Designing a minibinder for a Pseudonocardia TetR family regulator

The target is a TetR family transcriptional regulator from Pseudonocardia, possibly a single domain of the full protein.

Target sequence: MESVGVDARETLLDVSLQLWADHGWRAVSLSTACALAGLEEKDFSDEFPKDDDLLCEVFDASTDVRASEVLVALESAEDGRSRWREAMKAYLRCLEDDPRHIAVMVEAIGSPILRTRRRSSYRGFAAVAASQATRSSADPRETRFAAHFALGGLTEITLAWLDPDTDVDREMMLELGSRLFEECLNSA

Starting binder, a 68-residue minibinder: SREEILFEVWDDIRELFGRFGKRLTKEQKKKLEKIALKLWRVVRNNLPDEELEEVVEEMEELQEEVEQ

Folding the sequences together gives this model.
Amino acid sequence: MESVGVDARETLLDVSLQLWADHGWRAVSLSTACALAGLEEKDFSDEFPKDDDLLCEVFDASTDVRASEVLVALESAEDGRSRWREAMKAYLRCLEDDPRHIAVMVEAIGSPILRTRRRSSYRGFAAVAASQATRSSADPRETRFAAHFALGGLTEITLAWLDPDTDVDREMMLELGSRLFEECLNSA
Amino acid sequence: SREEILFEVWDDIRELFGRFGKRLTKEQKKKLEKIALKLWRVVRNNLPDEELEEVVEEMEELQEEVEQ
Repeated sequence: MESVGVDARETLLDVSLQLWADHGWRAVSLSTACALAGLEEKDFSDEFPKDDDLLCEVFDASTDVRASEVLVALESAEDGRSRWREAMKAYLRCLEDDPRHIAVMVEAIGSPILRTRRRSSYRGFAAVAASQATRSSADPRETRFAAHFALGGLTEITLAWLDPDTDVDREMMLELGSRLFEECLNSA
Repeated sequence: SREEILFEVWDDIRELFGRFGKRLTKEQKKKLEKIALKLWRVVRNNLPDEELEEVVEEMEELQEEVEQ
């Protein structure tokens, strides 16, 4: 039995992401996503035997998009440029280009199913951020602590930026947000 | 340890971009980006050491190619 095509799987994940954005994470089910996508459940039931498995994959795929864009920007920034400013620019662009990723990031907090996936994602981003701090003899536990603190702060200012009642704009995110993130990492 | 290997590979990725960034071919850049994404997935999904070893090997091969 051959696996389903890459296009069909990408379509399923895109429809599932749309369901999440429109109706929240509890709306994501294989039966509903397949019905909306015009796909057959039987083609995906081996990979997603439970709706939780599909939900986790949508979350992971969304995180991978952000990770890919941010990491490339961070790692490829030219000498003399603020690497963290370039990473923040990529982060903001990712959320602006597809706001459904915002829903995923925010709503995963309230999902017991996604708790472990969120923690894993934070550890992954913290490991990356810590590797980008100074390579001097700083205790690596302190650098990882600072990375987790900075990522929590980034999540909070992202929520503030998106809240029309707060006084946070894109320029503040880019300039002050990136500076505070970098300073937090380097404080250890 | 696994954690030390992870730190070293991330550091190697950063150094290759930094030291050789403008000298990397488009194809070498894509390979480096793919390695970074694989490493990210190893960490996020807590994949077994065999998967990490594959990433290390790919990174070593790319480093040798670039540094010659």

The site is a helical surface of the target, made up mainly of residues between D60 and R83 and between S120 and Q132. Nothing here is measured experimentally: structures and binding effects alike are computational predictions.

Each round mutates the binder and compares the variant with the best design so far. At first that is the starting design, which the model cannot place on the target with any confidence.

Round 1. What does D11→M, in the binder's first helix, do? Prediction: The mutation is predicted to be neutral. It trades a negative charge for a flexible hydrophobic side chain, but neither version docks reliably, so there are no contacts to compare. The starting design stays.

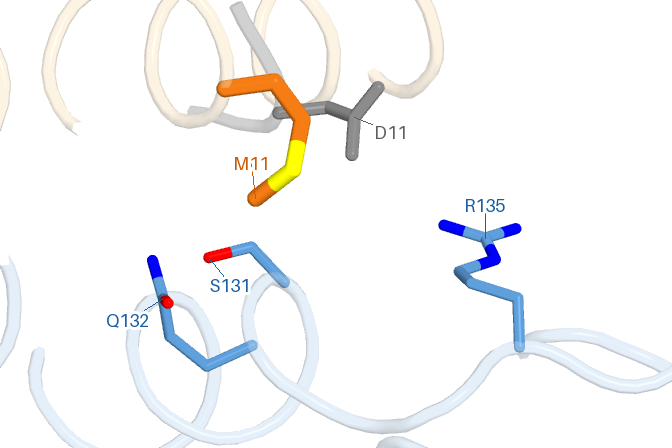
D11→M near target S131, Q132 and R135, with the old side chain in gray, the new one in orange and target residues in blue. Here and below, any dashes link polar atoms that lie close in one sampled model; only those that persist from model to model count as bonds in the text.

Round 2. How does the binder fare with E3→T/E33→F/A36→M, spread over its first and second helices? Prediction: It is less likely to bind, by the model. Two acidic groups disappear and hydrophobic bulk is added, yet the placement remains uncertain. No single mutation can be blamed, and all three are dropped.

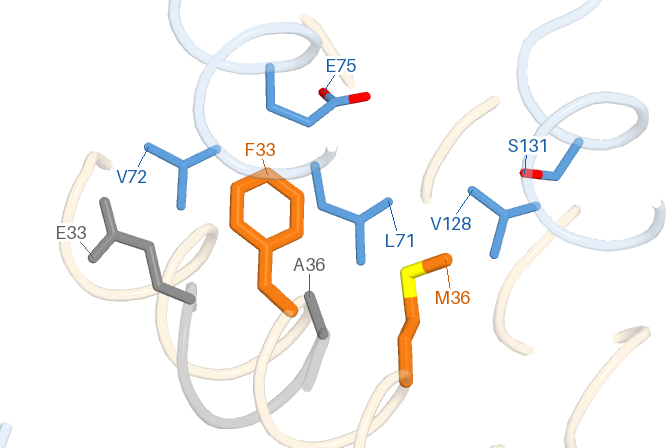
E33→F/A36→M with target L71, V72, E75, V128 and S131.

Round 3. What about R41→F, in the second helix? Prediction: The predicted effect is negative. A positive charge gives way to an aromatic ring, but with no trustworthy pose before or after, contacts cannot explain the decline. R41 is retained.

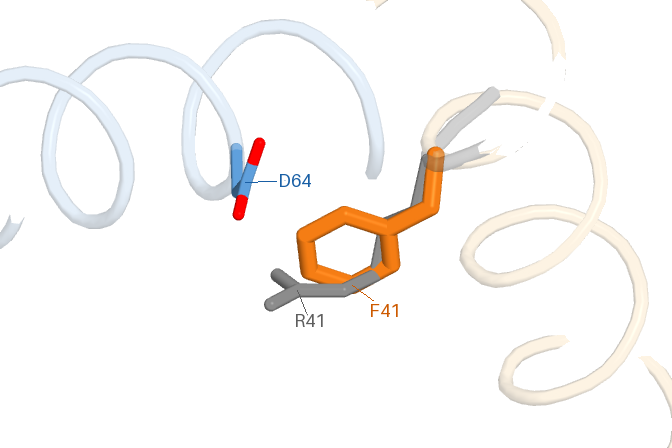
R41→F beside target D64.

Round 4. What follows from F7→E, in the first helix? Prediction: It is predicted to boost binding, and the variant becomes the best design so far. The binder now takes up a defined position, although E7 itself makes no consistent contact with the target. The benefit may be indirect, perhaps from removing a bulky ring that favors competing arrangements.

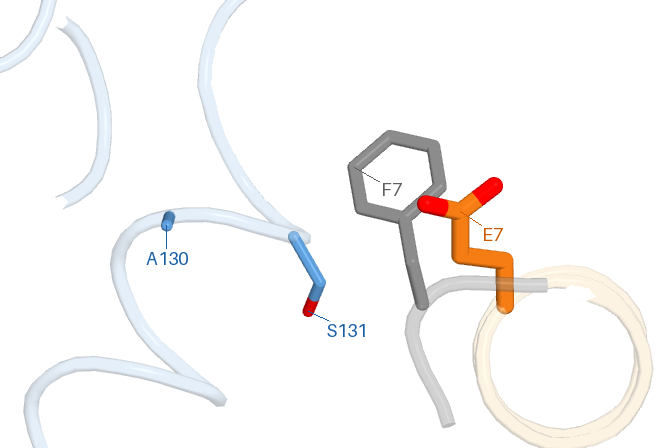
F7→E near target A130 and S131.

Round 5. How does R14→N, in the first helix, turn out? Prediction: The variant is predicted to bind more weakly. R14 forms a salt bridge with the target's E75 and a hydrogen bond to its Q132, despite lying against the target's similarly charged R83. With asparagine the pose becomes uncertain, probably because this short, neutral side chain cannot supply the same reach or charge. R14 stays.

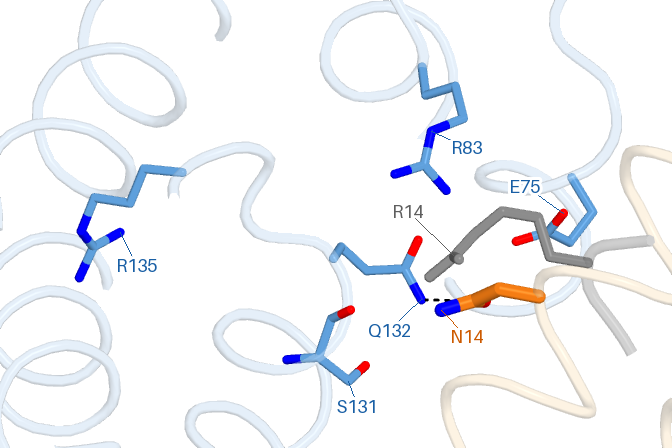
R14→N among target E75, R83, S131, Q132 and R135.

Round 6. What does E33→F do on its own? Prediction: It is predicted to diminish binding sharply. E33, in the second helix, rests against the target's V72, which might seem to invite a hydrophobic replacement. With phenylalanine, however, the model no longer finds a dependable pose. The ring may be too bulky here, though that contact alone does not account for so large a loss. The mutation is discarded.

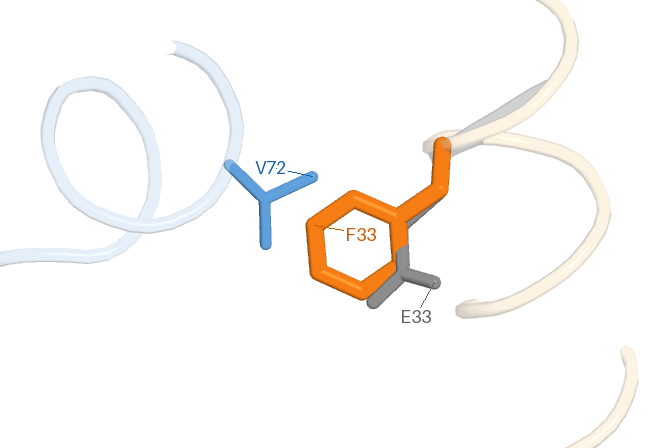
E33→F beside target V72, with the variant laid onto the earlier design's pose.

Round 7. What happens with W40→F, in the second helix? Prediction: The binder is far more likely to bind, by the model, and this is now the best design so far. W40 hydrogen-bonds to the target's D64 and contacts its A67, L71, G124 and F125. F40 gives up that bond and L71, keeps the rest and reaches T63.

The smaller ring seems to seat the binder better. Binder W10 now meets target S131, binder R14 hydrogen-bonds to the S131 backbone, and the backbone of binder V43 bonds to target R123. Binder R44 also escapes the like charge of target R117, while binder N45 loses its hydrogen bond to that residue.

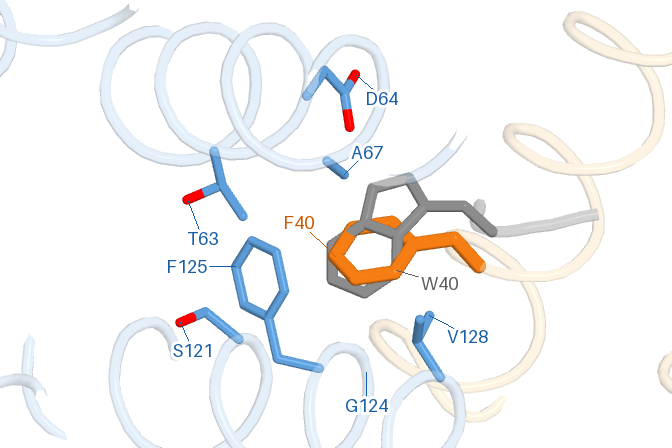
W40→F among target T63, D64, A67, S121, G124, F125 and V128.

Round 8. What is the effect of N45→D, further along the second helix? Prediction: It is predicted to be strongly deleterious. N45 only grazes the target's R123, and a negative charge might look like a good partner for that arginine. Instead, the binder's placement becomes unreliable. Repulsion from the target's D60 is conceivable, but the known contact offers no explanation. N45 remains.

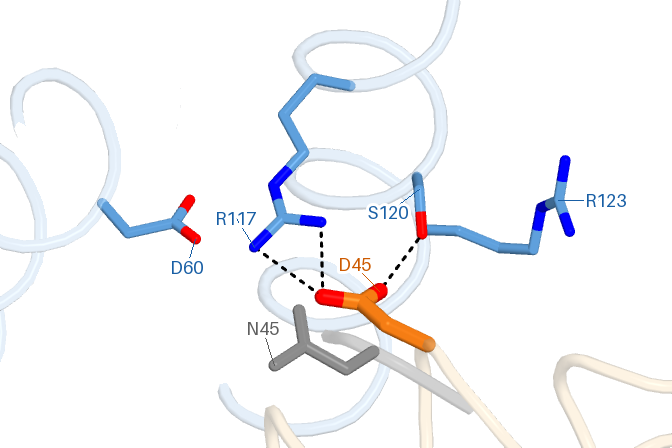
N45→D near target D60, R117, S120 and R123.

Round 9. How does R41→K compare? Prediction: The predicted effect is negative, so arginine is kept. Both side chains form a salt bridge with the target's D64, leaving no visible difference in contacts. Arginine's broad guanidinium group may engage the carboxylate better than lysine's single amino group, a preference consistent with round 3.

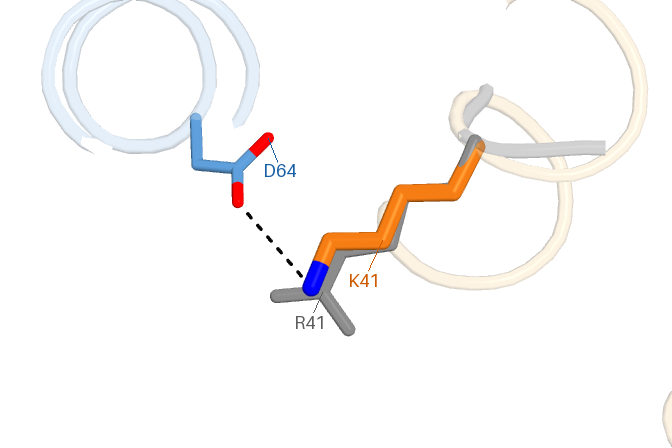
R41→K facing target D64.

Round 10. What comes of L37→R, in the second helix? Prediction: The variant is predicted to bind much more weakly and is set aside. L37 lies against the target's D64, but putting a positive charge there yields no credible pose. Binder R41 already pairs with that aspartate, and another long cation may crowd the spot while sacrificing leucine's compact fit.

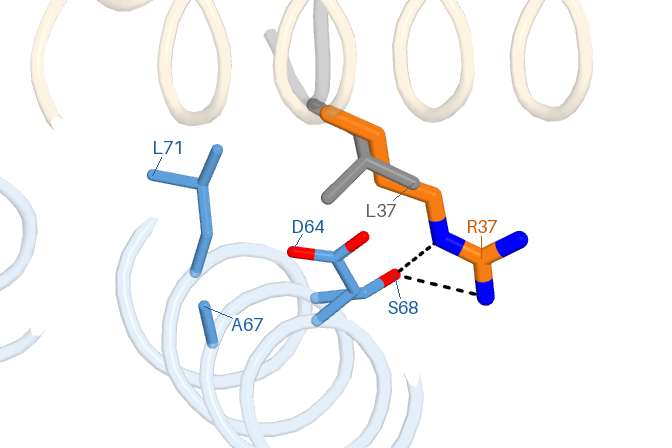
L37→R with target D64, A67, S68 and L71.

Round 11. What does W10→F do in the first helix? Prediction: It is predicted to diminish binding. W10 covers the target's L71, V128 and S131, whereas F10 exchanges L71 for A127. New contacts from binder R14 to target Q132 and from binder V43 to target G124 apparently do not compensate. Reaching L71 may matter at this position, and W10 stays.

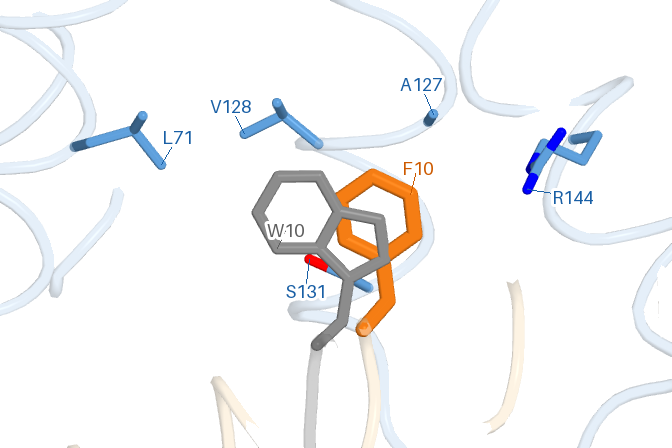
W10→F with target L71, A127, V128, S131 and R144.

Round 12. And F40→Y? Prediction: The predicted effect is strongly negative. F40 nestles among the target's T63, A67, G124 and F125, and adding just a hydroxyl leaves the model unsure where the binder sits. The recess probably has little room for extra size or a polar group, which would also fit phenylalanine's advantage over tryptophan. F40 is retained.

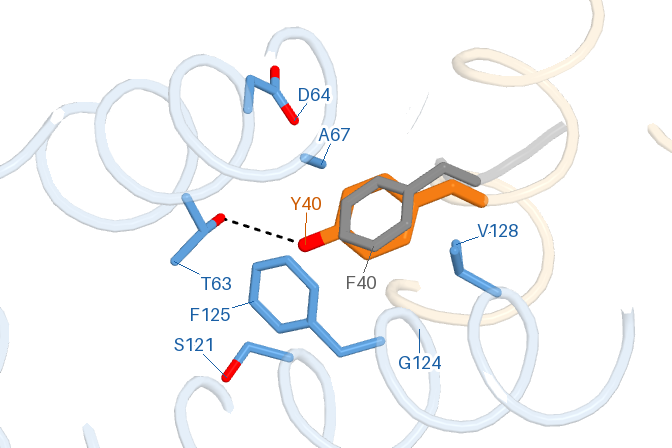
F40→Y among target T63, D64, A67, S121, G124, F125 and V128.

Round 13. What results from L6→V/E7→N/W10→Y, all in the first helix? Prediction: The combination is predicted to be beneficial and becomes the best design so far. Neither L6 nor V6 contacts the target consistently. N7 brushes the target's A127 and S131, where E7 has no lasting partner. Y10 preserves tryptophan's contacts with the target's L71, V128 and S131. These small differences do not clearly explain the gain, and no one mutation can take the credit.

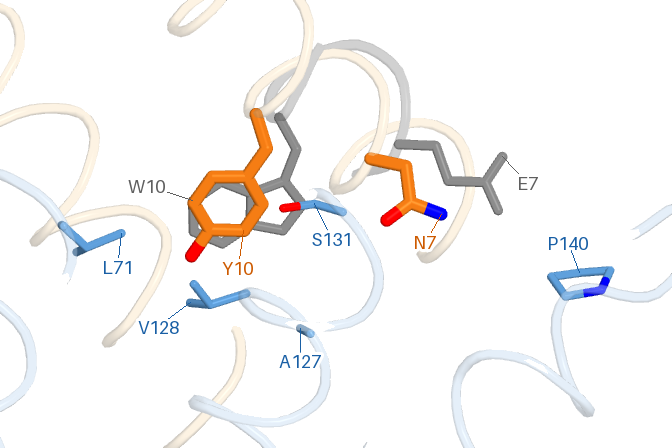
E7→N/W10→Y with target L71, A127, V128, S131 and P140.

Round 14. How does I13→L, in the first helix, play out? Prediction: Predicted binding is essentially unchanged. I13 leans on the target's E75, while leucine makes only glancing contact, and binder V43 loses touch with target A127. The position seems to tolerate either of these similarly sized hydrophobic side chains. With nothing gained, I13 stays.

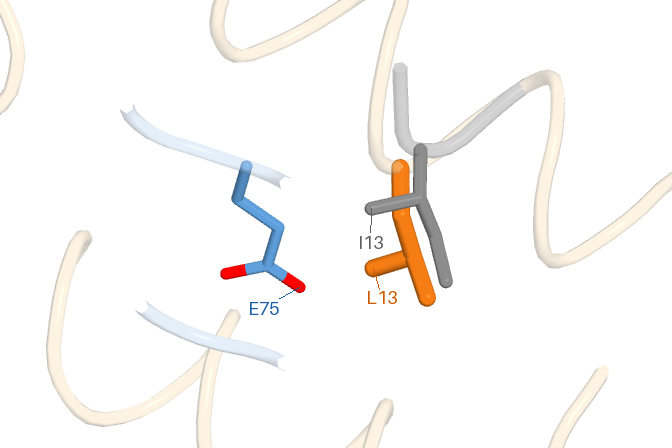
I13→L beside target E75.

Round 15. What does R44→F, in the second helix, bring? Prediction: The variant is far less likely to bind, by the model, and is dropped. R44 forms a salt bridge with the target's D64, hydrogen-bonds to the backbone of its D60, and lies along its D60, S120 and S121. The backbone of R44 also bonds to target R123. A phenyl ring offers neither the charge nor the hydrogen-bond donors, which probably explains why the pose dissolves into uncertainty.

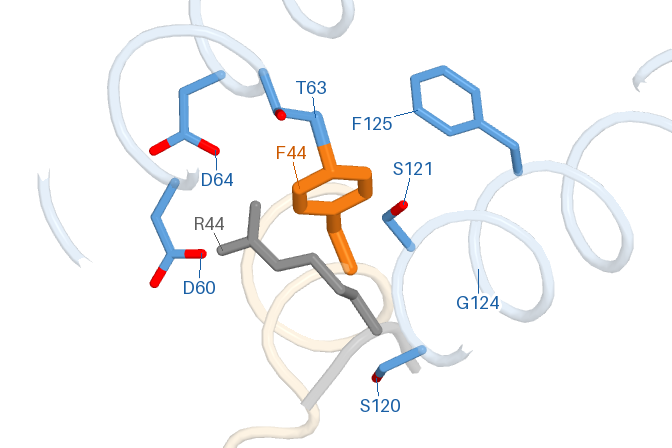
R44→F with target D60, T63, D64, S120, S121, G124 and F125.

Round 16. What happens with L37→F? Prediction: The binder is predicted to bind more weakly, so leucine remains. F37 keeps the contact with target D64 and adds target S68. Meanwhile, binder R44 again approaches the positive target R117, and binder N45 regains its hydrogen bond there, echoing the arrangement before round 7. The ring may nudge the helix out of its preferred seat. Together with round 10, this suggests limited room at position 37.

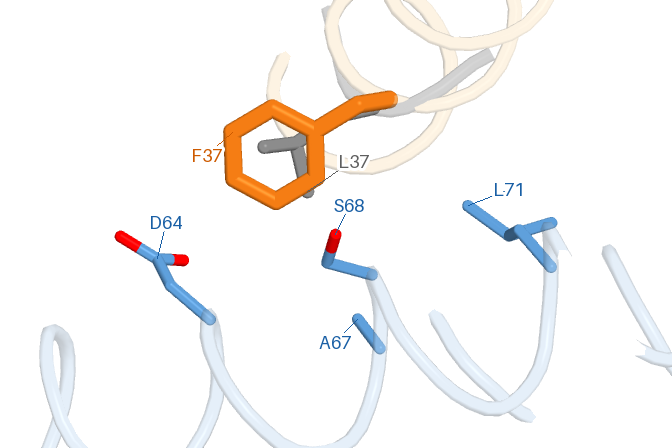
L37→F with target D64, A67, S68 and L71.

Round 17. How does Y10→N fare? Prediction: It is predicted to be deleterious. N10 keeps the target's S131 but loses its hydrophobic L71 and V128. Binder F40 picks up target L71 and binder V43 meets target G124, apparently without making up the difference. As in round 11, a side chain that misses L71 does worse, suggesting that this position needs a long, broad ring. Y10 is kept.

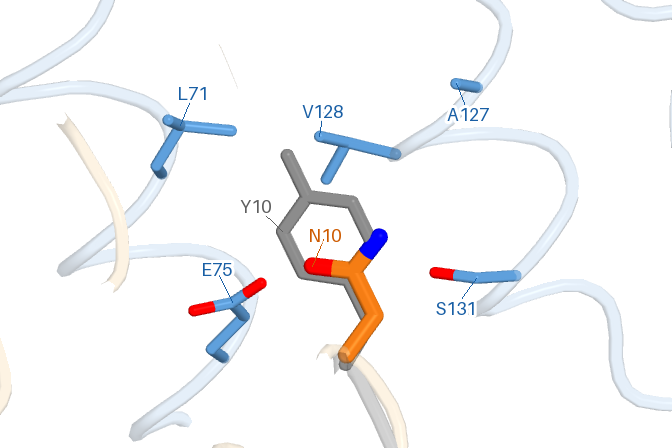
Y10→N with target L71, E75, A127, V128 and S131.

Round 18. What is the outcome of R44→A? Prediction: It is predicted to diminish binding greatly, and arginine stays. Alanine cannot reproduce the salt bridge to target D64 or the hydrogen bond to the target's D60 backbone, and no reliable pose emerges. Since small and large nonpolar replacements both fare badly, the likely cause is the loss of arginine's polar interactions.

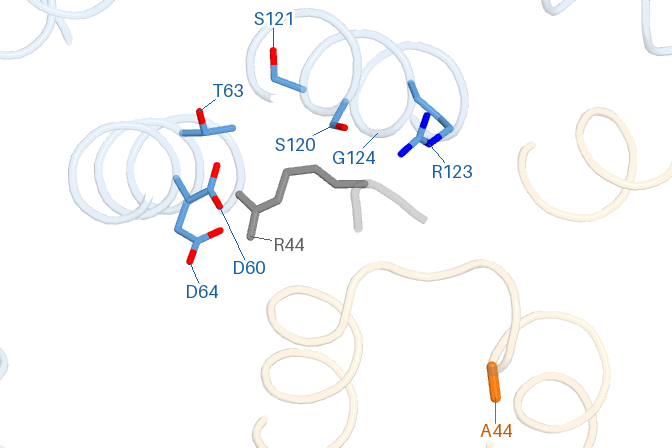
R44→A with target D60, T63, D64, S120, S121, R123 and G124, the variant laid onto the earlier design's pose.

The best design overall comes from round 13 and differs from the start by L6→V/F7→N/W10→Y/W40→F. It is predicted to bind far more tightly than the starting design, with a confidently modelled interface.

Final sequence: SREEIVNEVYDDIRELFGRFGKRLTKEQKKKLEKIALKLFRVVRNNLPDEELEEVVEEMEELQEEVEQ

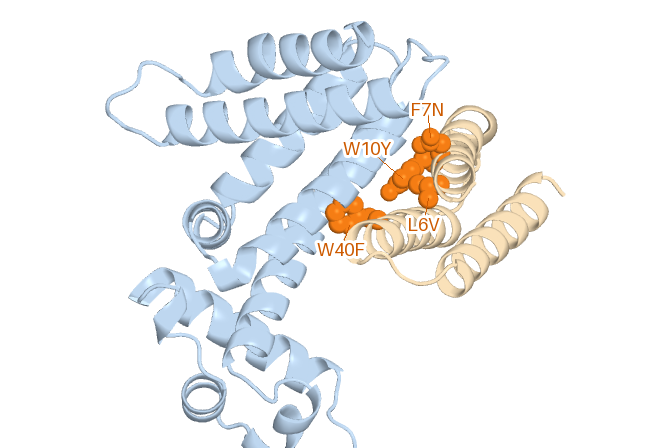
The whole final complex, with the target in pale blue, the binder in pale orange and side chains that differ from the start as orange spheres.

What does this target want from a binder? The predictions favor two aromatic anchors. Phenylalanine at binder position 40 fits against the target's T63, A67, G124, F125 and V128, while tyrosine or tryptophan at position 10 spans its L71, V128 and S131.

Around these anchors, the predictions favor arginine at binder positions 41 and 44, both paired with target D64, and at position 14, which hydrogen-bonds to target Q132 and the S131 backbone. Leucine suits position 37, and either isoleucine or leucine serves at 13. In the final model, binder E3 also forms a salt bridge with target R144, and binder F17, A36 and V43 rest against target E75, L71 and A127 respectively, though none of these is tested alone.

The predictions argue against rings larger or more polar than phenylalanine at binder position 40, side chains at 10 that miss target L71, and bulkier residues at 37. They also disfavor phenylalanine at 7 or 33, aspartate at 45, and giving up the arginines at 14, 41 and 44, even for lysine in the case of 41.